The target is CoA pyrophosphatase: MSARSQLQQVIAKHRVSAGATQKLPNEWISMNVESNAVRKAAVLILFGSARDTALADGAQAQDLDLLFVERATTLRKHAGQIAFPGGGIDEEDSSVAAAALREAWEETGVDTNGIEVLGHLSETELPVSNFLVTPVLGWWHTESKVHAVDPAESAGVFRAPVAQLLDPKNRLTGVVQRNQQKFTSPAFEFEDRIIWGFTAIVLDRLFTELGWTRPWNTHRELQMA

The starting binder is a nanobody of 122 residues: QVQLVESGGGLVQAGGSLRLSCAASGRTSSIAEMAWFRRAPGKEREFVAAIIWRTDSTYYTDSVKGRFTISRDHAKNTVSLQMNSLRPEDTAVYYCAAMDRAGKAMLLYDSWGQGTRVTVSA

The predicted pose of the binder on its target:
């Protein structure tokens, strides 16, 4: 089964569960909100080709990469915060997909005409900021150059091969200690970057639903800022 | 490194109006968005209104649409919340928050004020 077909199956499962909001792990949830009292956001999970050739419909997971943005200030080896392109949904956006595409263009300069939206996942709560976030899945069939459009917003834009993110040697658990309380999230190491927190929770759940997750050492921990 | 100070809270009768202000200082050139949140007694914090710095686009929670207006003074780095037709259910501590451009992709409000209390009596 191709990666595209696997993505479509996951989207279909989320469509059947429409209206069910996904929660972060309990230690990350402190918000008591109704959906209409929460600011809505969209992020773009954009699958492109990790190969020298254009993205094919028959591509497998190991043929894909993902697009990320890095927070502008990186003061430590692991301190840079990594996110999918995205942002708050504006009232003028015609859909969550339109919002995700607009934000990706604004942040990276990506030509959204080269992106097919496959669908979206269920909303996920981000309690620290009172957001409900819809992950939108994109298929980058026609590549365009990307960069950090505003250096004050992003230190960089980068692509990470899915095969490297799935490699168990690049998997670890991010840990934050606050007032004797331990918060953990899955994490992905790519080069000298750590993807963790909300981004990694969404990505790890997606990889697991796709059946791509390989067994990895959950006891390999890294203290996060 | 943005510091936020709210003002303008107080006691008002139902149907009345208040104007809250939030003054931003420090590294204000990198603000991407400012927002108002509130925490009512016995409840969790909830979003009220936001203004996007680049476009002046605004966003409101449903319960305040048509009654509250968020605005900014570009010259003074000040955000205001005009609250009209106030109801007892608007009683809360109101907090100003700022999202740095670097935090935009993370959907994080990096800076928060200490809050200003609004009490709406019947």

The site combines a hydrophobic patch (Ala41, Leu126, Phe131, Val133), an acidic region (Glu103, Glu106, Asp150, Glu153), and the positive side chains of Arg39 and Arg71. The nanobody's CDR3 loop rests Leu107 on the patch and pairs Arg101 and Lys104 with the acids. Binder Glu33 and Asp110 form salt bridges with target Arg39 and Arg71, respectively. Numbering runs sequentially along each chain.

All structures and outcomes here are computed, not measured. Each step is compared with the template, the best design so far, and because substitutions come in pairs, their separate effects can only be inferred.

The first step, Arg54Lys + Gly103Ser, is predicted to bind more tightly. In CDR3, Gly103 only grazes target Arg71, whereas serine brings a hydroxyl and hydrogen-bonds to it. Neighbouring binder Ala102 leaves that arginine for a backbone hydrogen bond with target Ala152. These gains may outweigh the salt bridge to target Glu106 that CDR2 loses at position 54. This variant becomes the template.

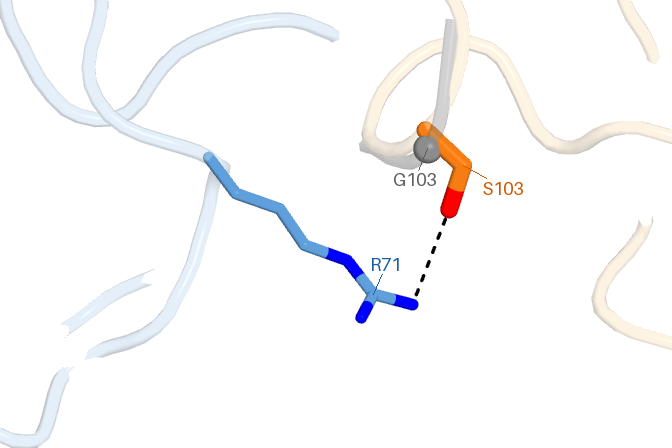
Gly103Ser beside target Arg71, with the old side chain in gray, the new one in orange and the target in blue. Only one of the repeated predictions is pictured each time, with dashes for its possible hydrogen bonds; the description keeps to bonds found in a majority of the models.

Thr55Leu + Met106Ser is also a better predicted binder. Leucine brings CDR2 position 55 into light contact with target Glu92, and binder Lys54 gains a salt bridge to target Asp90. In CDR3, serine only brushes target Gln81 and Ala83, where methionine was packed, and the backbone bond to target Ala152 disappears. A smaller residue may let the loop settle more comfortably despite those losses. Both substitutions are kept.

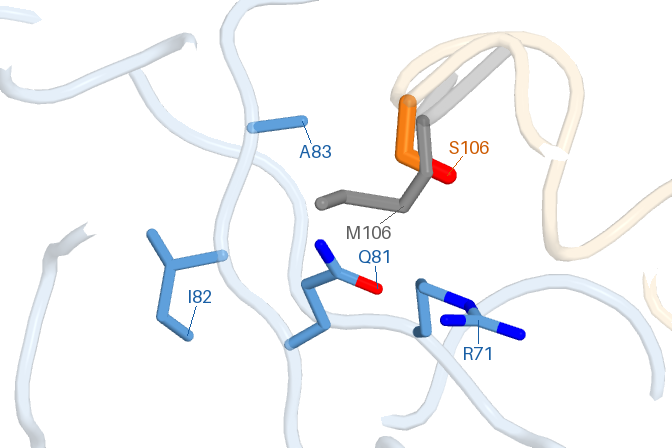
Met106Ser with target Arg71, Gln81, Ile82 and Ala83.

Ala50Val + Ser57Ile, both in CDR2, is expected to hurt considerably. Valine sits more snugly against target Arg39, but isoleucine loses serine's light contact with target Glu91, and binder Lys54 parts from target Asp90. A branched hydrocarbon at 57 probably suits this acidic loop poorly. As with every weaker variant, the template stays unchanged.

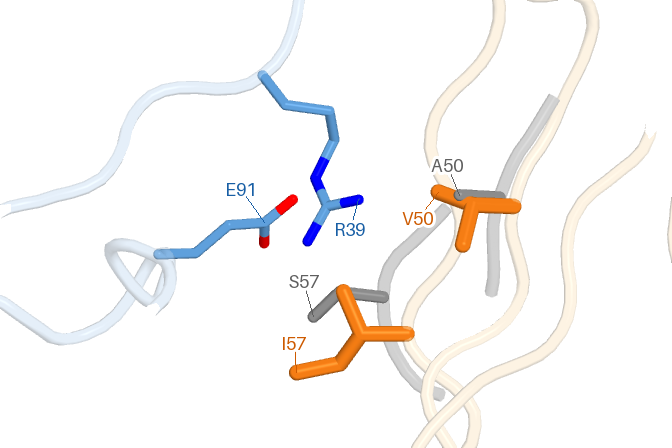
Ala50Val + Ser57Ile with target Arg39 and Glu91.

With Ile52Tyr + Tyr109Glu, predicted binding is far weaker. In the template, CDR2's Ile52 skims target Arg39 and CDR3's Tyr109 lies against target Ser129. The variant cannot be placed reliably, so crowding at 52 and lost aromatic packing at 109 remain guesses.

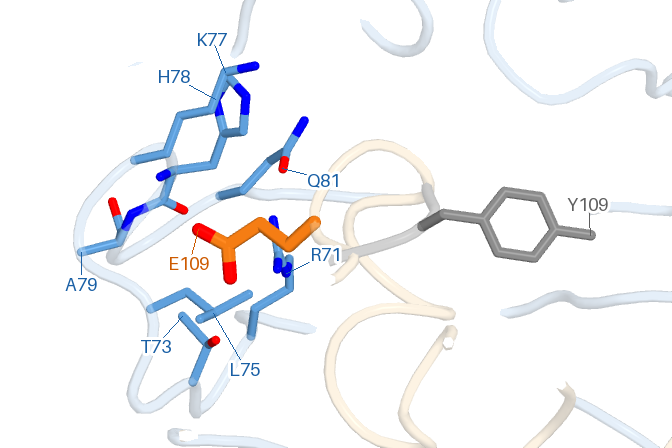
Tyr109Glu, overlaid on the template's pose, with target residues including Arg71, His78 and Gln81.

Arg101His + Leu107Arg makes a much poorer predicted binder, again without a dependable pose. It removes the arginine that pairs with target Asp150 and puts a charge where leucine meets the hydrophobic patch. Stripping water from that charge would probably be costly.

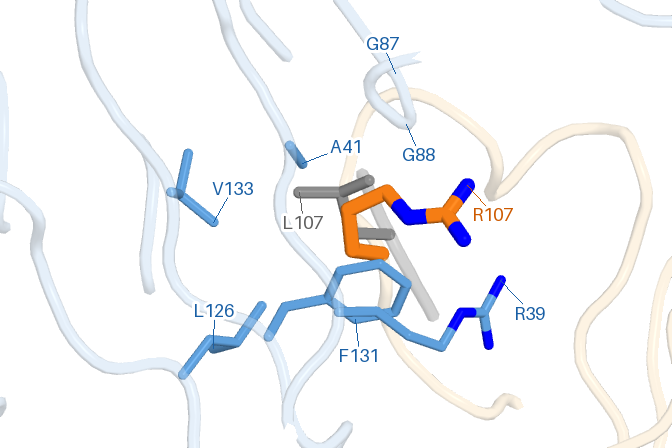
Leu107Arg with target residues including Ala41, Leu126, Phe131 and Val133.

Arg101Gln + Leu108Val is predicted to bind much more weakly. Neutral glutamine rests against target Glu153 but cannot replace the salt bridge to target Asp150. Further along CDR3, position 108 merely trades glancing contacts, while binder Lys54 loses its bridge to target Asp90. The missing charge pairs are a plausible cause.

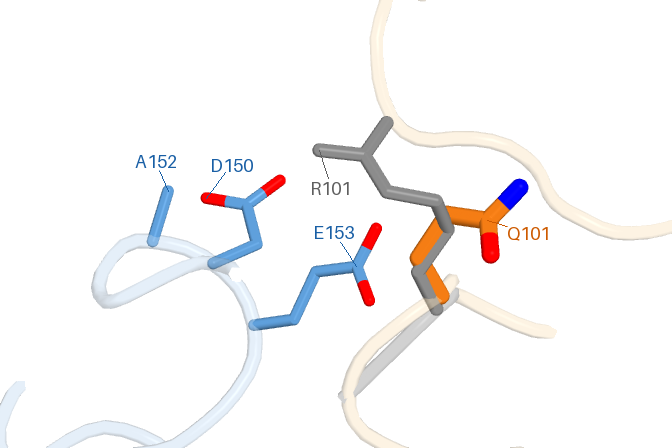
Arg101Gln with target Asp150, Ala152 and Glu153.

Arg101Tyr + Ala102Tyr is expected to hurt. Binder Tyr101 exchanges the bridge to target Asp150 for a faint contact with target Glu106, and Tyr102 leans on target Glu153 as alanine already does. Aromatic bulk seems a poor replacement for positive charge among these acids.

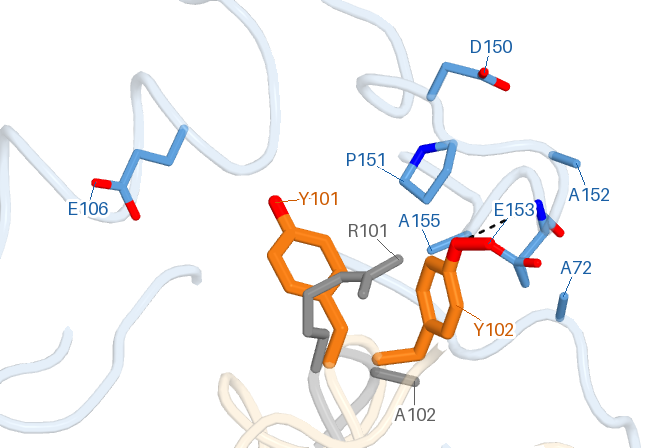
Arg101Tyr + Ala102Tyr with target residues including Glu106, Asp150 and Glu153.

Leu55Arg + Leu107Val gives a poorer predicted binder. Arginine forms a salt bridge with target Glu92, but neighbouring Lys54 loses its own with target Asp90. Valine keeps contact with target Gly87 and Phe131 while giving up packing with Ala41, Leu126 and Val133, which suggests it is too short to cover the patch.

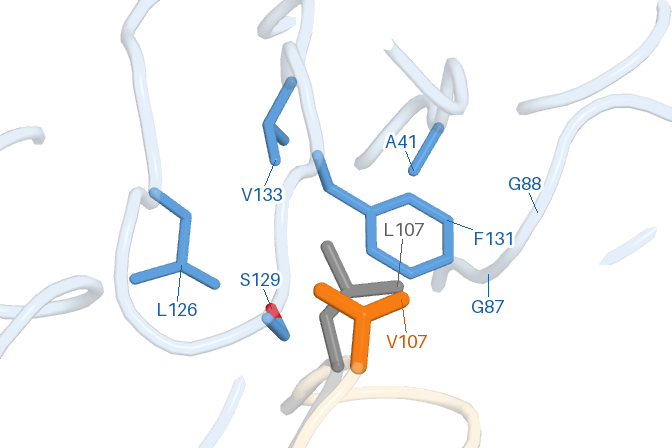
Leu107Val with target residues including Ala41, Gly87, Leu126 and Phe131.

For Leu55Lys + Ala102Tyr, the prediction is much weaker binding. The new lysine pairs with target Asp90 and Glu92, and the tyrosine hydrogen-bonds to target Asp150. Binder Lys54 again loses its bridge, but these otherwise attractive contacts do not explain so large a drop.

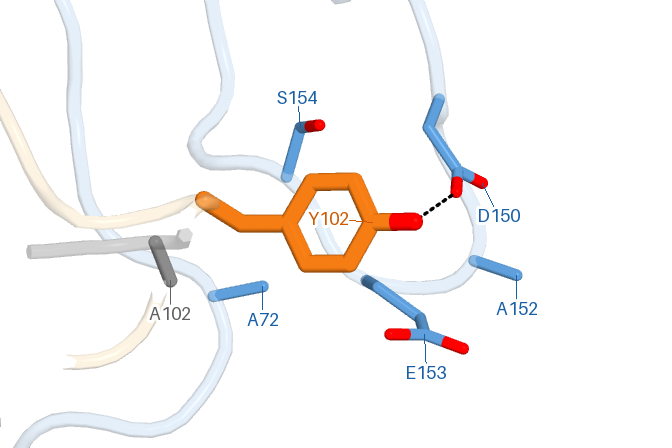
Ala102Tyr with target residues including Asp150, Ala152 and Glu153.

Glu33Tyr + Tyr59Trp is expected to hurt badly. Both original residues hold target Arg39, CDR1's Glu33 by charge and CDR2's Tyr59 by packing. No trustworthy pose emerges, but removing the acid while enlarging both side chains may spoil the fit around that arginine.

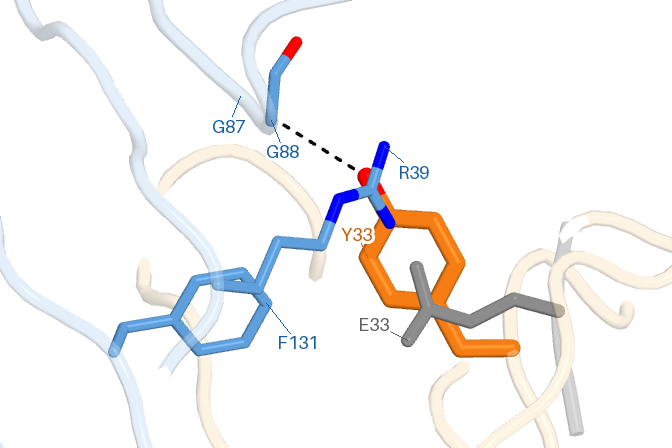
Glu33Tyr with target Arg39, Gly87, Gly88 and Phe131.

Ala102Val + Ser106Lys is predicted to bind far more weakly. Position 102 shifts from target Glu153 to target Arg71, against which the new lysine also presses, and binder Lys104 loses its bridge to target Glu106. Extra bulk and positive charge beside an arginine may displace CDR3.

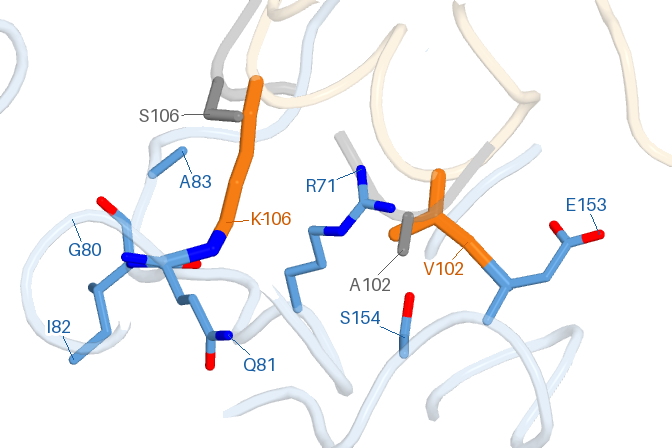
Ala102Val + Ser106Lys with target residues including Arg71, Gln81 and Glu153.

Ser106Met + Leu107Phe yields a much poorer predicted binder. Methionine regains its packing with target Gln81 and Ala83, and phenylalanine extends leucine's reach to target Val43 and Phe198, while binder Lys54 separates from target Asp90. Touching more of the target need not mean fitting it better, and this pair may be too bulky.

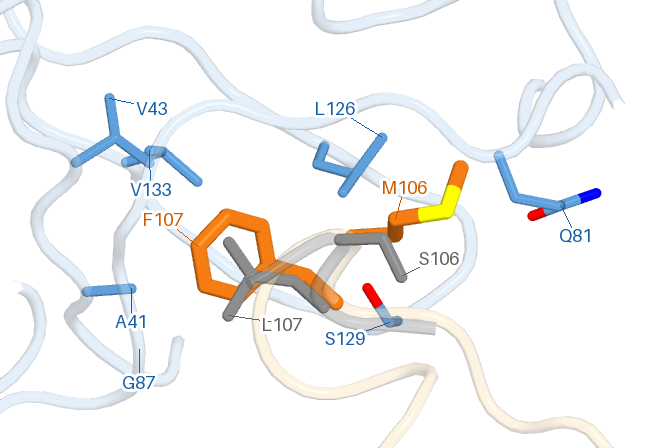
Ser106Met + Leu107Phe with target residues including Val43, Gln81 and Leu126.

Ala105Tyr + Ser111Met is expected to hurt greatly and leaves the pose uncertain. Within the template's CDR3, Ser111 has no lasting contact with the target, whereas Ala105 lightly touches target Val43, Val69, Phe84 and their neighbours. That enclosure may have no room for a tyrosine ring.

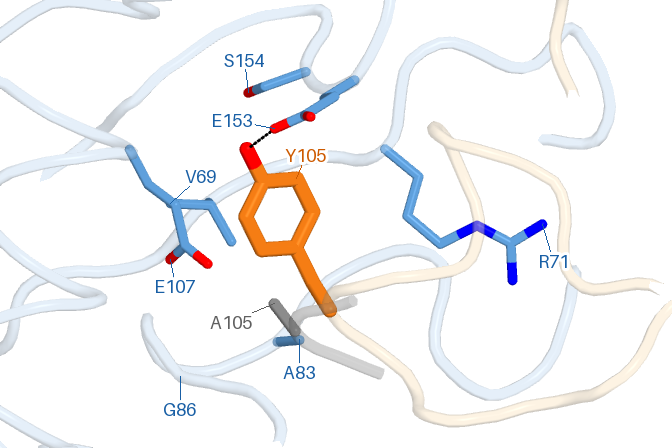
Ala105Tyr with target residues including Val69, Ala83, Gly86 and Glu107.

Ile52Thr + Asp100Ser is predicted to bind more tightly. Threonine grazes target Arg39 just as isoleucine does. In CDR3, serine comes within reach of target Glu153, where aspartate made no stable contact. Elsewhere, CDR1's Arg27 gains a salt bridge to that glutamate, and binder Leu55 settles against target Asp90. Removing a negative charge near the acidic region may ease repulsion. This becomes the new template.

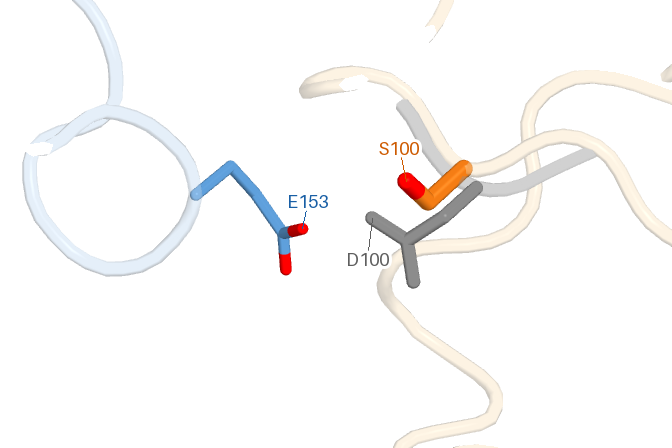
Asp100Ser with target Glu153.

Tyr59Phe + Asp110Lys is a far poorer predicted binder. Phenylalanine preserves the packing against target Arg39, but lysine replaces the salt bridge to target Arg71 with a close approach of like charges. That reversal is the likelier cause, and several packing contacts elsewhere also disappear.

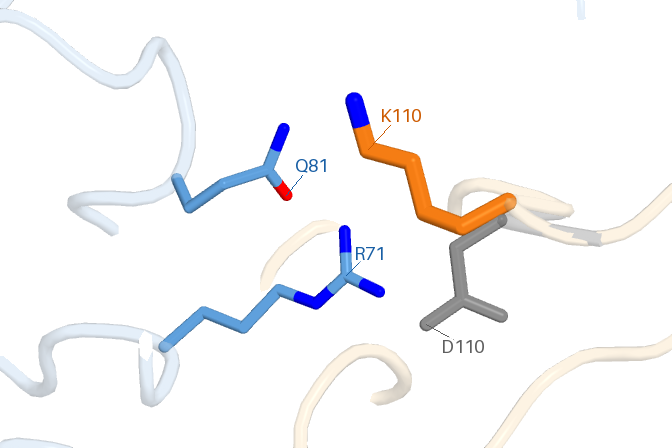
Asp110Lys with target Arg71 and Gln81.

Ser100Lys + Ser106Gly is predicted to bind more weakly. Lysine pairs with target Glu153, but binder Arg27 and Arg101 lose their bridge and packing there, so the gain looks like an exchange. Glycine gives up serine's contact with target Gly80 and may make the loop too flexible.

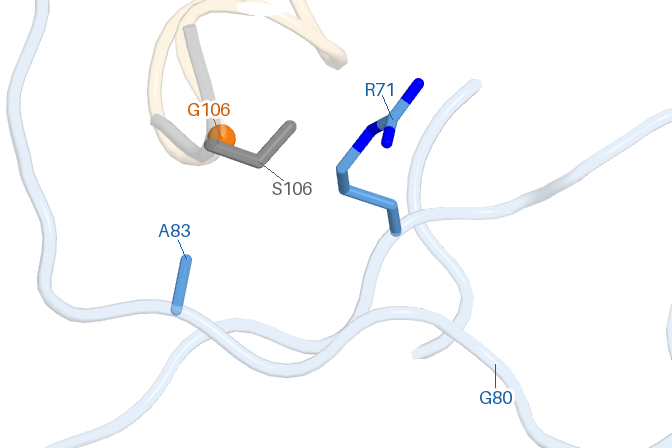
Ser106Gly with target Arg71, Gly80 and Ala83.

The best design of the series carries Ile52Thr + Arg54Lys + Thr55Leu + Asp100Ser + Gly103Ser + Met106Ser. Its interface is modelled with confidence, and it is predicted to bind far more tightly than the start.

Its sequence is: QVQLVESGGGLVQAGGSLRLSCAASGRTSSIAEMAWFRRAPGKEREFVAAITWKLDSTYYTDSVKGRFTISRDHAKNTVSLQMNSLRPEDTAVYYCAAMSRASKASLLYDSWGQGTRVTVSA

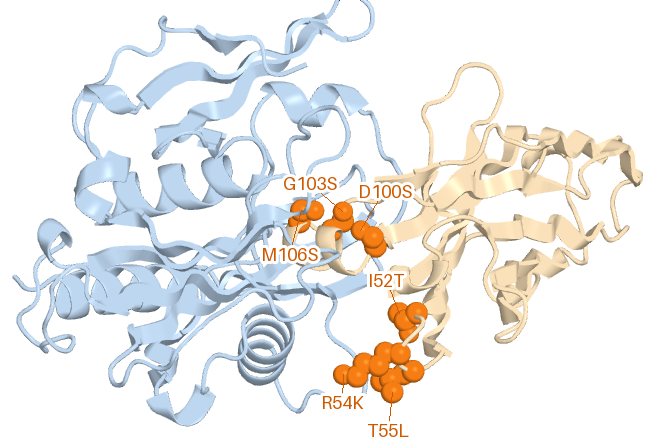
The final complex, with the target in pale blue, the binder in pale orange and side chains that differ from the start as orange spheres.

Against this target, the predictions favor a medium-sized hydrophobic anchor surrounded by matched charges. Binder Leu107 covers the hydrophobic patch, and variants with shorter, larger or charged residues there all fare worse. Target Arg39 is best served by an acid at binder position 33 with Tyr59 alongside, and target Arg71 by an acid at 110 and a small hydrogen-bonding residue at 103. The target's acids call for positive side chains at binder positions 27, 54, 101 and 104.

Around these contacts, the predictions favor small residues in the binder: serine at 57, 100 and 106, and alanine at 102 and 105. They argue against extra bulk in the middle of CDR3, positive charge beside target Arg71, and new salt bridges at 55 or 100 that come at the expense of existing ones.